Scientist: The starting design is a 94-residue minibinder against a DUF1330 domain-containing protein from a Leptospiraceae bacterium.

The target sequence is: MFMLYILVKLRIHADRLSEFEEYEERALSILRKHGGNLLYRLRPAREARTNNAHGFLDAEQNTEMITEIHLLHFPDYDSFQRYGQCPEKERLQAERDLIIAHTDIQLCNALQRPPF

The binder starts as: DKNELLSYELELKNPKKFTPEDAEEVRKKKKKFDKKLESLPDVKVNVEVILNGPKITAQIFAKAKSEEKKKLLEEKIKEFEKVLKEFEKEKKKR

The two are predicted to dock like this:
Amino acid sequence: MFMLYILVKLRIHADRLSEFEEYEERALSILRKHGGNLLYRLRPAREARTNNAHGFLDAEQNTEMITEIHLLHFPDYDSFQRYGQCPEKERLQAERDLIIAHTDIQLCNALQRPPF
Amino acid sequence: DKNELLSYELELKNPKKFTPEDAEEVRKKKKKFDKKLESLPDVKVNVEVILNGPKITAQIFAKAKSEEKKKLLEEKIKEFEKVLKEFEKEKKKR
Repeated sequence: MFMLYILVKLRIHADRLSEFEEYEERALSILRKHGGNLLYRLRPAREARTNNAHGFLDAEQNTEMITEIHLLHFPDYDSFQRYGQCPEKERLQAERDLIIAHTDIQLCNALQRPPF
Repeated sequence: DKNELLSYELELKNPKKFTPEDAEEVRKKKKKFDKKLESLPDVKVNVEVILNGPKITAQIFAKAKSEEKKKLLEEKIKEFEKVLKEFEKEKKKR
């Protein structure tokens, strides 16, 4: 009964954000059909700009791209494999290529020891 | 009986940027690779083909039950890498 976690970092074309929301609804439906779950959908907090010695202005990287961080969960590897091989997911890939500019995926182990 | 979680990454680069059509060609090659992996019954594999502008990445996630099966998987991955590198070379010529 061991859980599988997947950390996904996305860079989404800002001018296609409404298309991303529609895509994401369909993608999540497929995910859930195969036992997967989106635990967290996060956007990095916008960094305050400073000109002092503690930090420099972050590049204004972001009027063109929106960053999201997703944590996915599957109950086991078989569920993840079924999702990964699903034809419905495969059929969304071309649309995804147009909406999402960058994707970074990490398969993660859950640490057994609590943080306290 | 060893259930090691494995991750491999194959990266293709094109300074002229890959297109969505290029990514679909790589996904067709991935389907052939998936078929070859069906002959490895104690290895579970997910392959994600990701278009990142000047790069196409094939991320290979796997669970292998033994060191022997891991070695067999890695041989198949080398074969797949050769296919992808040939594709990369063809696209750079354009």

How does it sit?

Colleague: Its second and third strands lie against target Tyr77, Phe80 and the strand around Ile105, while its first helix meets target Glu90, Gln93 and Asp97. Every structure and binding effect here is computed, not measured.

Scientist: What happens with p.Val49Ala and p.Lys63His in the binder?

Colleague: Essentially no change is predicted, so the start remains the current lead. On the second strand, alanine grazes target Gln93 as valine does. On the third, histidine takes over lysine's packing against target Tyr77.

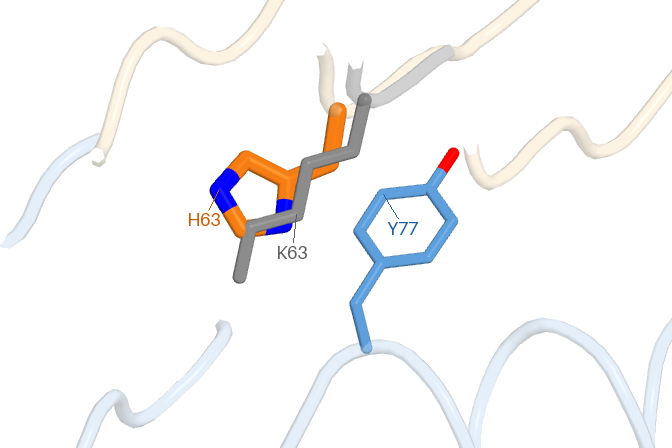
The p.Lys63His site beside target Tyr77, with the old side chain gray, the new one orange and the target blue. Only one of the repeated predictions is pictured each time, with dashes for its possible hydrogen bonds; the text counts only contacts that most of the models share.

Scientist: And p.Ile50Phe?

Colleague: That is a predicted gain, and this candidate becomes the current lead. Isoleucine on the second strand rests against target Thr103 and Ile105; phenylalanine keeps both and also reaches target Arg96. The broader ring probably covers this patch better, since arginine offers a flat group and a hydrocarbon stem to pack against. Nearby, binder Gly53 gains a backbone hydrogen bond with target Ala101.

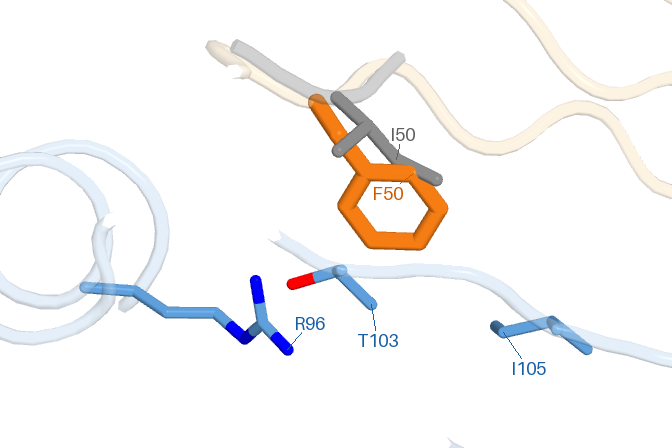
The p.Ile50Phe site with target Arg96, Thr103 and Ile105.

Scientist: How about p.Pro20Asn with p.Arg27Tyr?

Colleague: The pair is expected to hurt badly. In the current lead's first helix, Pro20 touches target Asp97, while Arg27 forms a salt bridge with it and leans on target Gln93. Losing the positive charge may be responsible, but two residues change, and the candidate cannot be placed reliably enough to read new contacts.

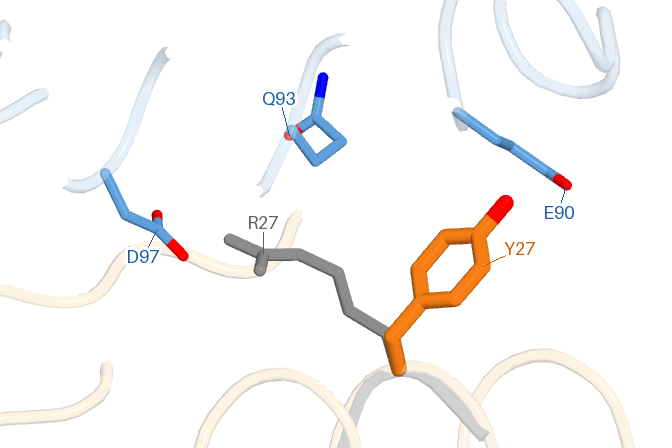
The p.Arg27Tyr mutation overlaid on the earlier pose, with target Glu90, Gln93 and Asp97.

Scientist: What does p.Glu38Ala do?

Colleague: It is predicted to be neutral and is not kept. Neither glutamate nor alanine at this first-helix position makes lasting contact with the target.

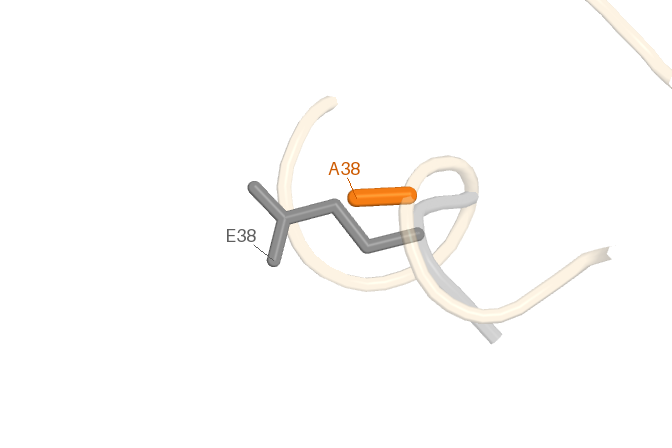
The p.Glu38Ala site, with no target residue near enough to draw.

Scientist: Suppose p.Ala23His comes with p.Gln59Asn?

Colleague: The prediction stays about level, so neither carries forward. Where alanine only brushes target Asp97, binder His23 packs and hydrogen-bonds, and binder Arg27 switches its salt bridge to target Glu90. On the third strand, the shorter Asn59 packs against target Ile105 instead of bonding to its backbone. These trades may cancel.

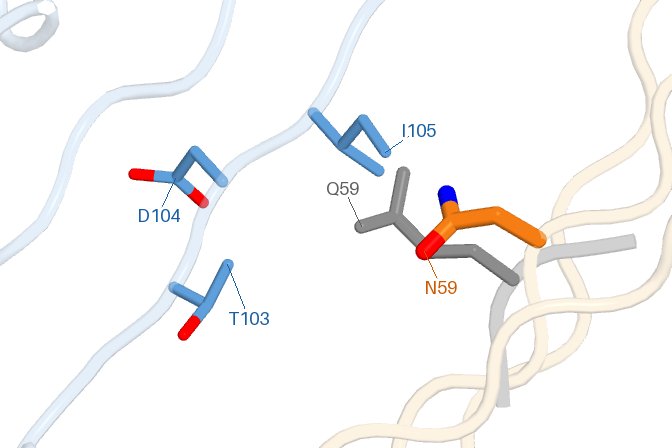
The p.Gln59Asn site with target Thr103, Asp104 and Ile105.

Scientist: And p.Lys63Leu alone?

Colleague: It is expected neither to help nor to hurt, and the current lead stands. Leucine keeps lysine's contact with target Tyr77 and adds target Phe2, which binder Leu5 now touches too. That extra hydrophobic contact apparently counts for little.

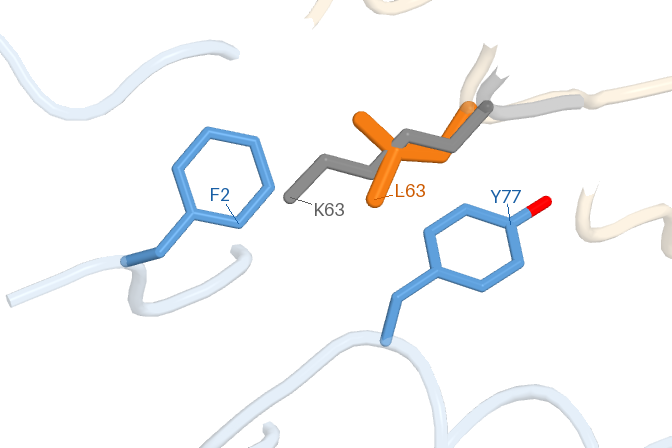
The p.Lys63Leu site with target Phe2 and Tyr77.

Scientist: What about p.Arg27Ile plus p.Val49Met?

Colleague: A large predicted loss, with no dependable bound arrangement. Isoleucine cannot reproduce arginine's salt bridge to target Asp97, and methionine puts a longer chain where valine just skims target Gln93. Either could contribute.

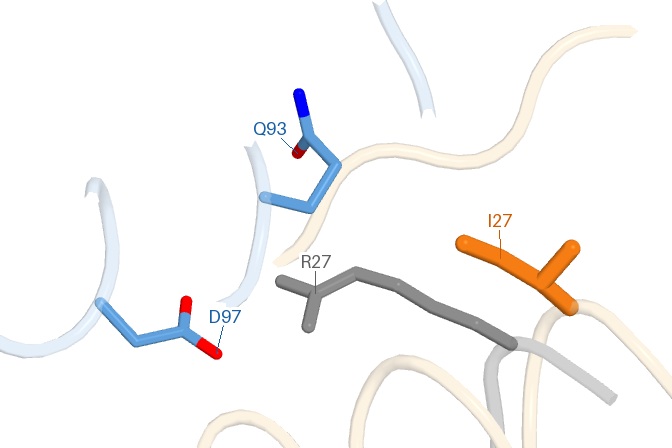
The p.Arg27Ile mutation overlaid on the earlier pose, with target Gln93 and Asp97.

Scientist: How do p.Ala23Gly and p.Asn52Ala fare?

Colleague: Together they are expected to hurt. Binder Asn52, on the second strand, lies against target His102 and hydrogen-bonds to the backbone of target Thr103. Alanine does neither, merely grazing target Ala101, and binder Gly53 loses its backbone bond. Glycine at 23 gives up a faint contact with target Asp97 and may loosen the helix, so the blame cannot be divided.

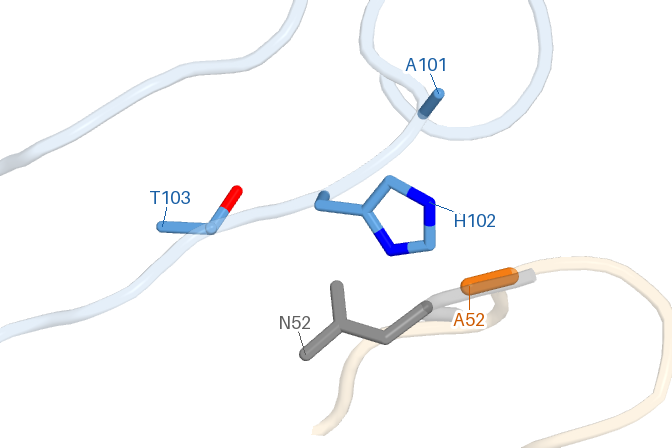
The p.Asn52Ala site with target Ala101, His102 and Thr103.

Scientist: And p.Lys30Pro with p.Phe61Trp?

Colleague: This candidate shows a predicted loss. On the third strand, tryptophan retains phenylalanine's packing against target Phe80, Ile105 and Leu107, and binder Lys30 has only a glancing contact with target Glu90 to lose. Those contacts explain little, although binder Asn46 also lets go of target Tyr77. Proline may disrupt the first helix, or the larger ring may fit less comfortably.

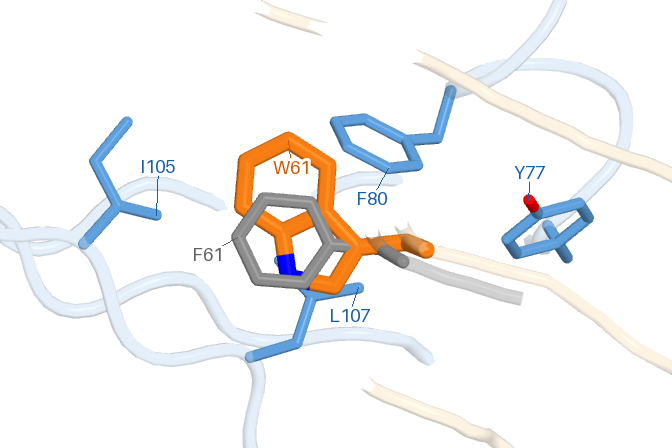
The p.Phe61Trp site with target Tyr77, Phe80, Ile105 and Leu107.

Scientist: What comes of p.Asn46Gln?

Colleague: No appreciable predicted change, so it is left behind. Asparagine on the second strand hydrogen-bonds to target Tyr77 and the backbone of target Phe80. The longer glutamine still contacts both, but reaches target Gly84 and bonds to target Gln85. The polar contacts rearrange without evident benefit.

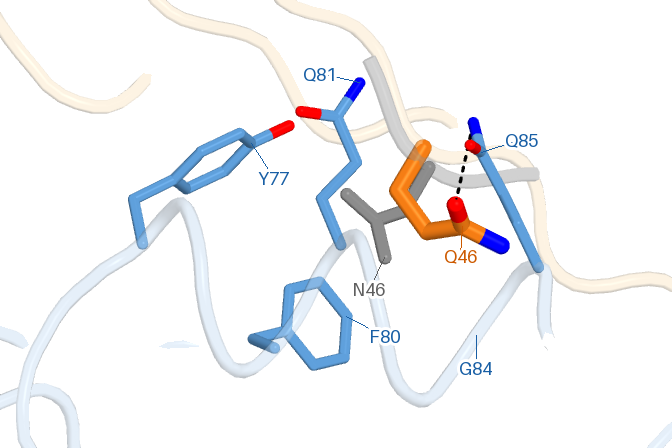
The p.Asn46Gln site with target Tyr77, Phe80, Gln81, Gly84 and Gln85.

Scientist: And p.Gly53Val, in the loop?

Colleague: The expected effect is neutral, and glycine stays. Valine loses the backbone hydrogen bond to target Ala101 and only brushes that residue, which suggests the bond is dispensable.

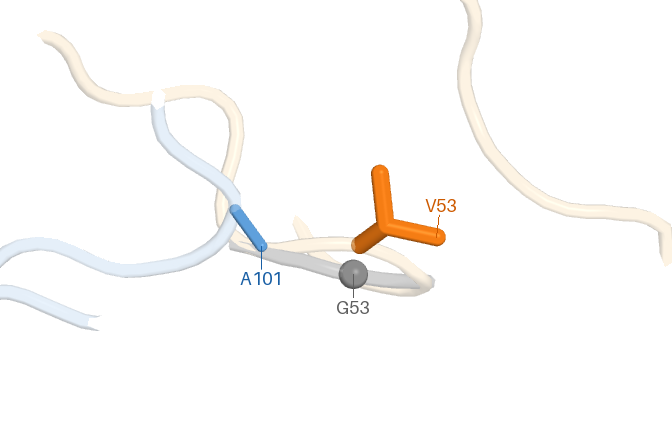
The p.Gly53Val site with target Ala101.

Scientist: What about p.Asn46Val together with p.Gln59Pro?

Colleague: They are expected to help, and both join Phe50 in the current lead. Binder Val46 gives up asparagine's hydrogen bonds but still packs against target Phe80 and Gln81. Binder Pro59 rests on target Ile105, replacing glutamine's bond to its backbone. The backbones of binder Lys44 and Val45 gain bonds to target Tyr77 and Gln85, respectively. Nonpolar side chains may suit this hydrophobic surface, and valine favors strands, but neither mutation is tested alone.

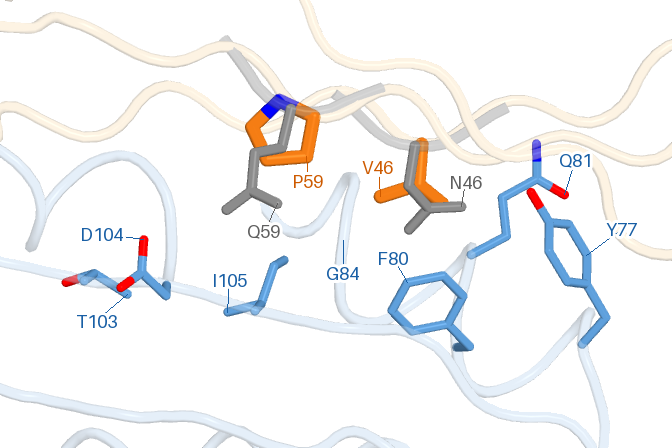
The p.Asn46Val and p.Gln59Pro sites with target residues including Tyr77, Phe80, Gln81 and Ile105.

Scientist: How does p.Glu24Arg compare?

Colleague: It comes out about even in the predictions and is not adopted. Glutamate on the first helix sits near the likewise negative target Asp97. Arginine removes that pairing but finds no steady partner, so the repulsion is probably mild.

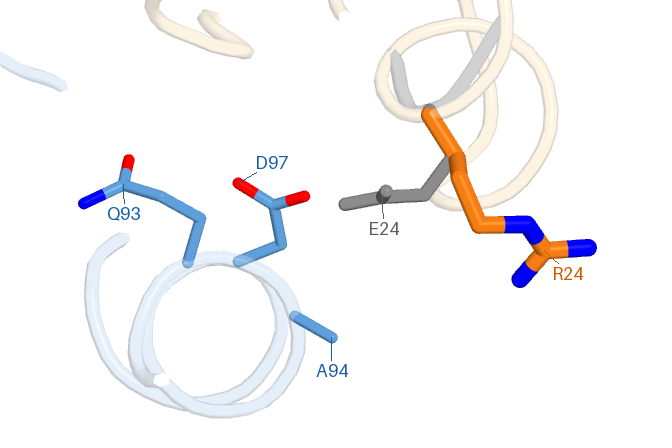
The p.Glu24Arg site with target Gln93, Ala94 and Asp97.

Scientist: And p.Lys44Pro with p.Glu48Leu?

Colleague: The predicted loss is severe. In the current lead's second strand, Lys44 forms a salt bridge with target Asp78, and Glu48 forms one with target Lys89. Both charges disappear, and proline may distort the strand. With no trustworthy placement for this candidate, those causes remain inferences.

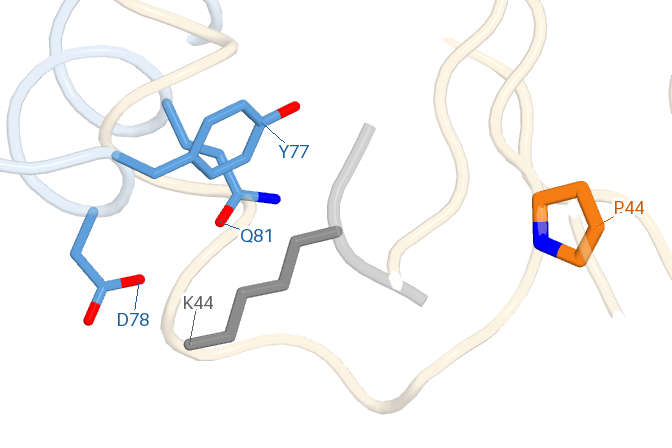
The p.Lys44Pro mutation overlaid on the earlier pose, with target Tyr77, Asp78 and Gln81.

Scientist: What do p.Arg27Gln and p.Asn52Asp give?

Colleague: They are expected to hurt greatly, leaving the binder's position uncertain. Glutamine is polar but lacks the charge that pairs with target Asp97. Aspartate resembles asparagine in shape, yet its side chain cannot donate a hydrogen bond to the backbone of target Thr103, and it may be repelled by target Asp104.

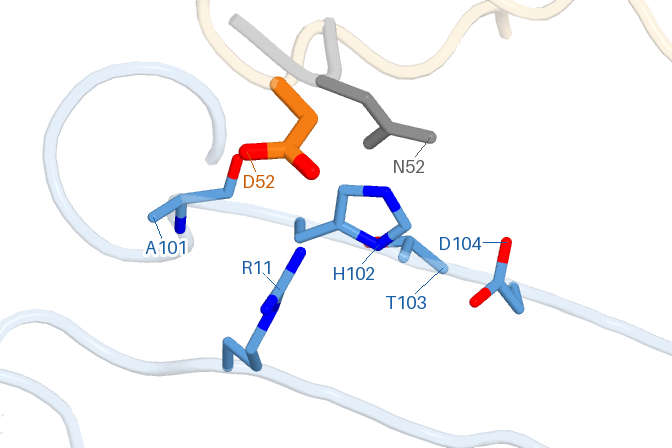
The p.Asn52Asp mutation overlaid on the earlier pose, with target Arg11, Ala101, His102, Thr103 and Asp104.

Scientist: How about p.Arg27Glu and p.Val49Ser?

Colleague: Here too the predicted loss is large, and no convincing complex emerges. Glutamate reverses the charge facing target Asp97, plausibly turning attraction into repulsion. Valine hardly meets target Gln93, but replacing it with serine could weaken the binder's own strand.

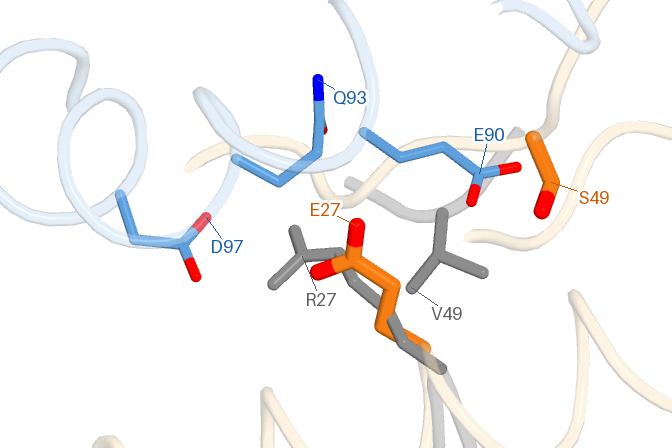
The p.Arg27Glu and p.Val49Ser mutations overlaid on the earlier pose, with target Glu90, Gln93 and Asp97.

Scientist: And p.Leu5Asn with p.Glu24Gln?

Colleague: Neither a gain nor a loss is predicted, so the current lead holds. In a binder loop, Asn5 keeps leucine's contact with target Leu107 but trades target Leu4 and Tyr77 for a hydrogen bond to target Asn109. Binder Gln24 sheds the charge near target Asp97 and touches target Ala94. The changes may offset each other, or each may matter little.

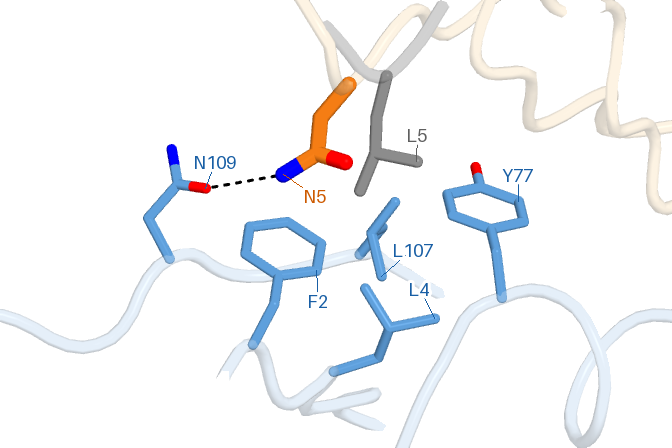
The p.Leu5Asn site with target Phe2, Leu4, Tyr77, Leu107 and Asn109.

Scientist: Which design is best overall?

Colleague: The one carrying p.Asn46Val, p.Ile50Phe and p.Gln59Pro. It is a large predicted gain over the start, with a confidently modelled interface.

Its sequence is: DKNELLSYELELKNPKKFTPEDAEEVRKKKKKFDKKLESLPDVKVVVEVFLNGPKITAPIFAKAKSEEKKKLLEEKIKEFEKVLKEFEKEKKKR

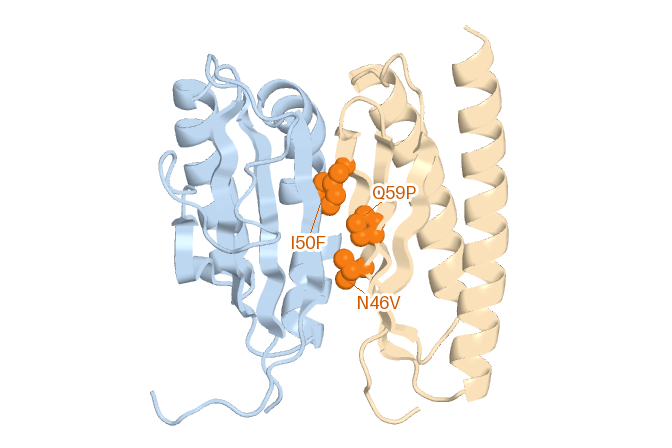
The whole final complex, with the target pale blue, the binder pale orange and side chains that differ from the start as orange spheres.

Scientist: So what does this target want from a binder?

Colleague: The predictions favor a nonpolar strand face: an aromatic ring at binder position 50 against target Arg96, Thr103 and Ile105, the Val46 and Pro59 combination against target Phe80 and Ile105, and Phe61 retained over target Phe80, Ile105 and Leu107.

Around that face, they favor complementary polar groups: binder Arg27 for target Asp97, binder Lys44 for target Asp78, binder Glu48 for target Lys89, and binder Asn52 for the backbone of target Thr103. Every candidate replacing Arg27 is a large predicted loss, though the evidence for all these polar residues comes from paired mutations.

The predictions argue against stripping those groups and suggest caution with proline at binder positions 30 and 44, despite its acceptance at 59. The substitutions tried at binder positions 5, 24, 38, 53 and 63 are expected to matter little, even when they add a contact.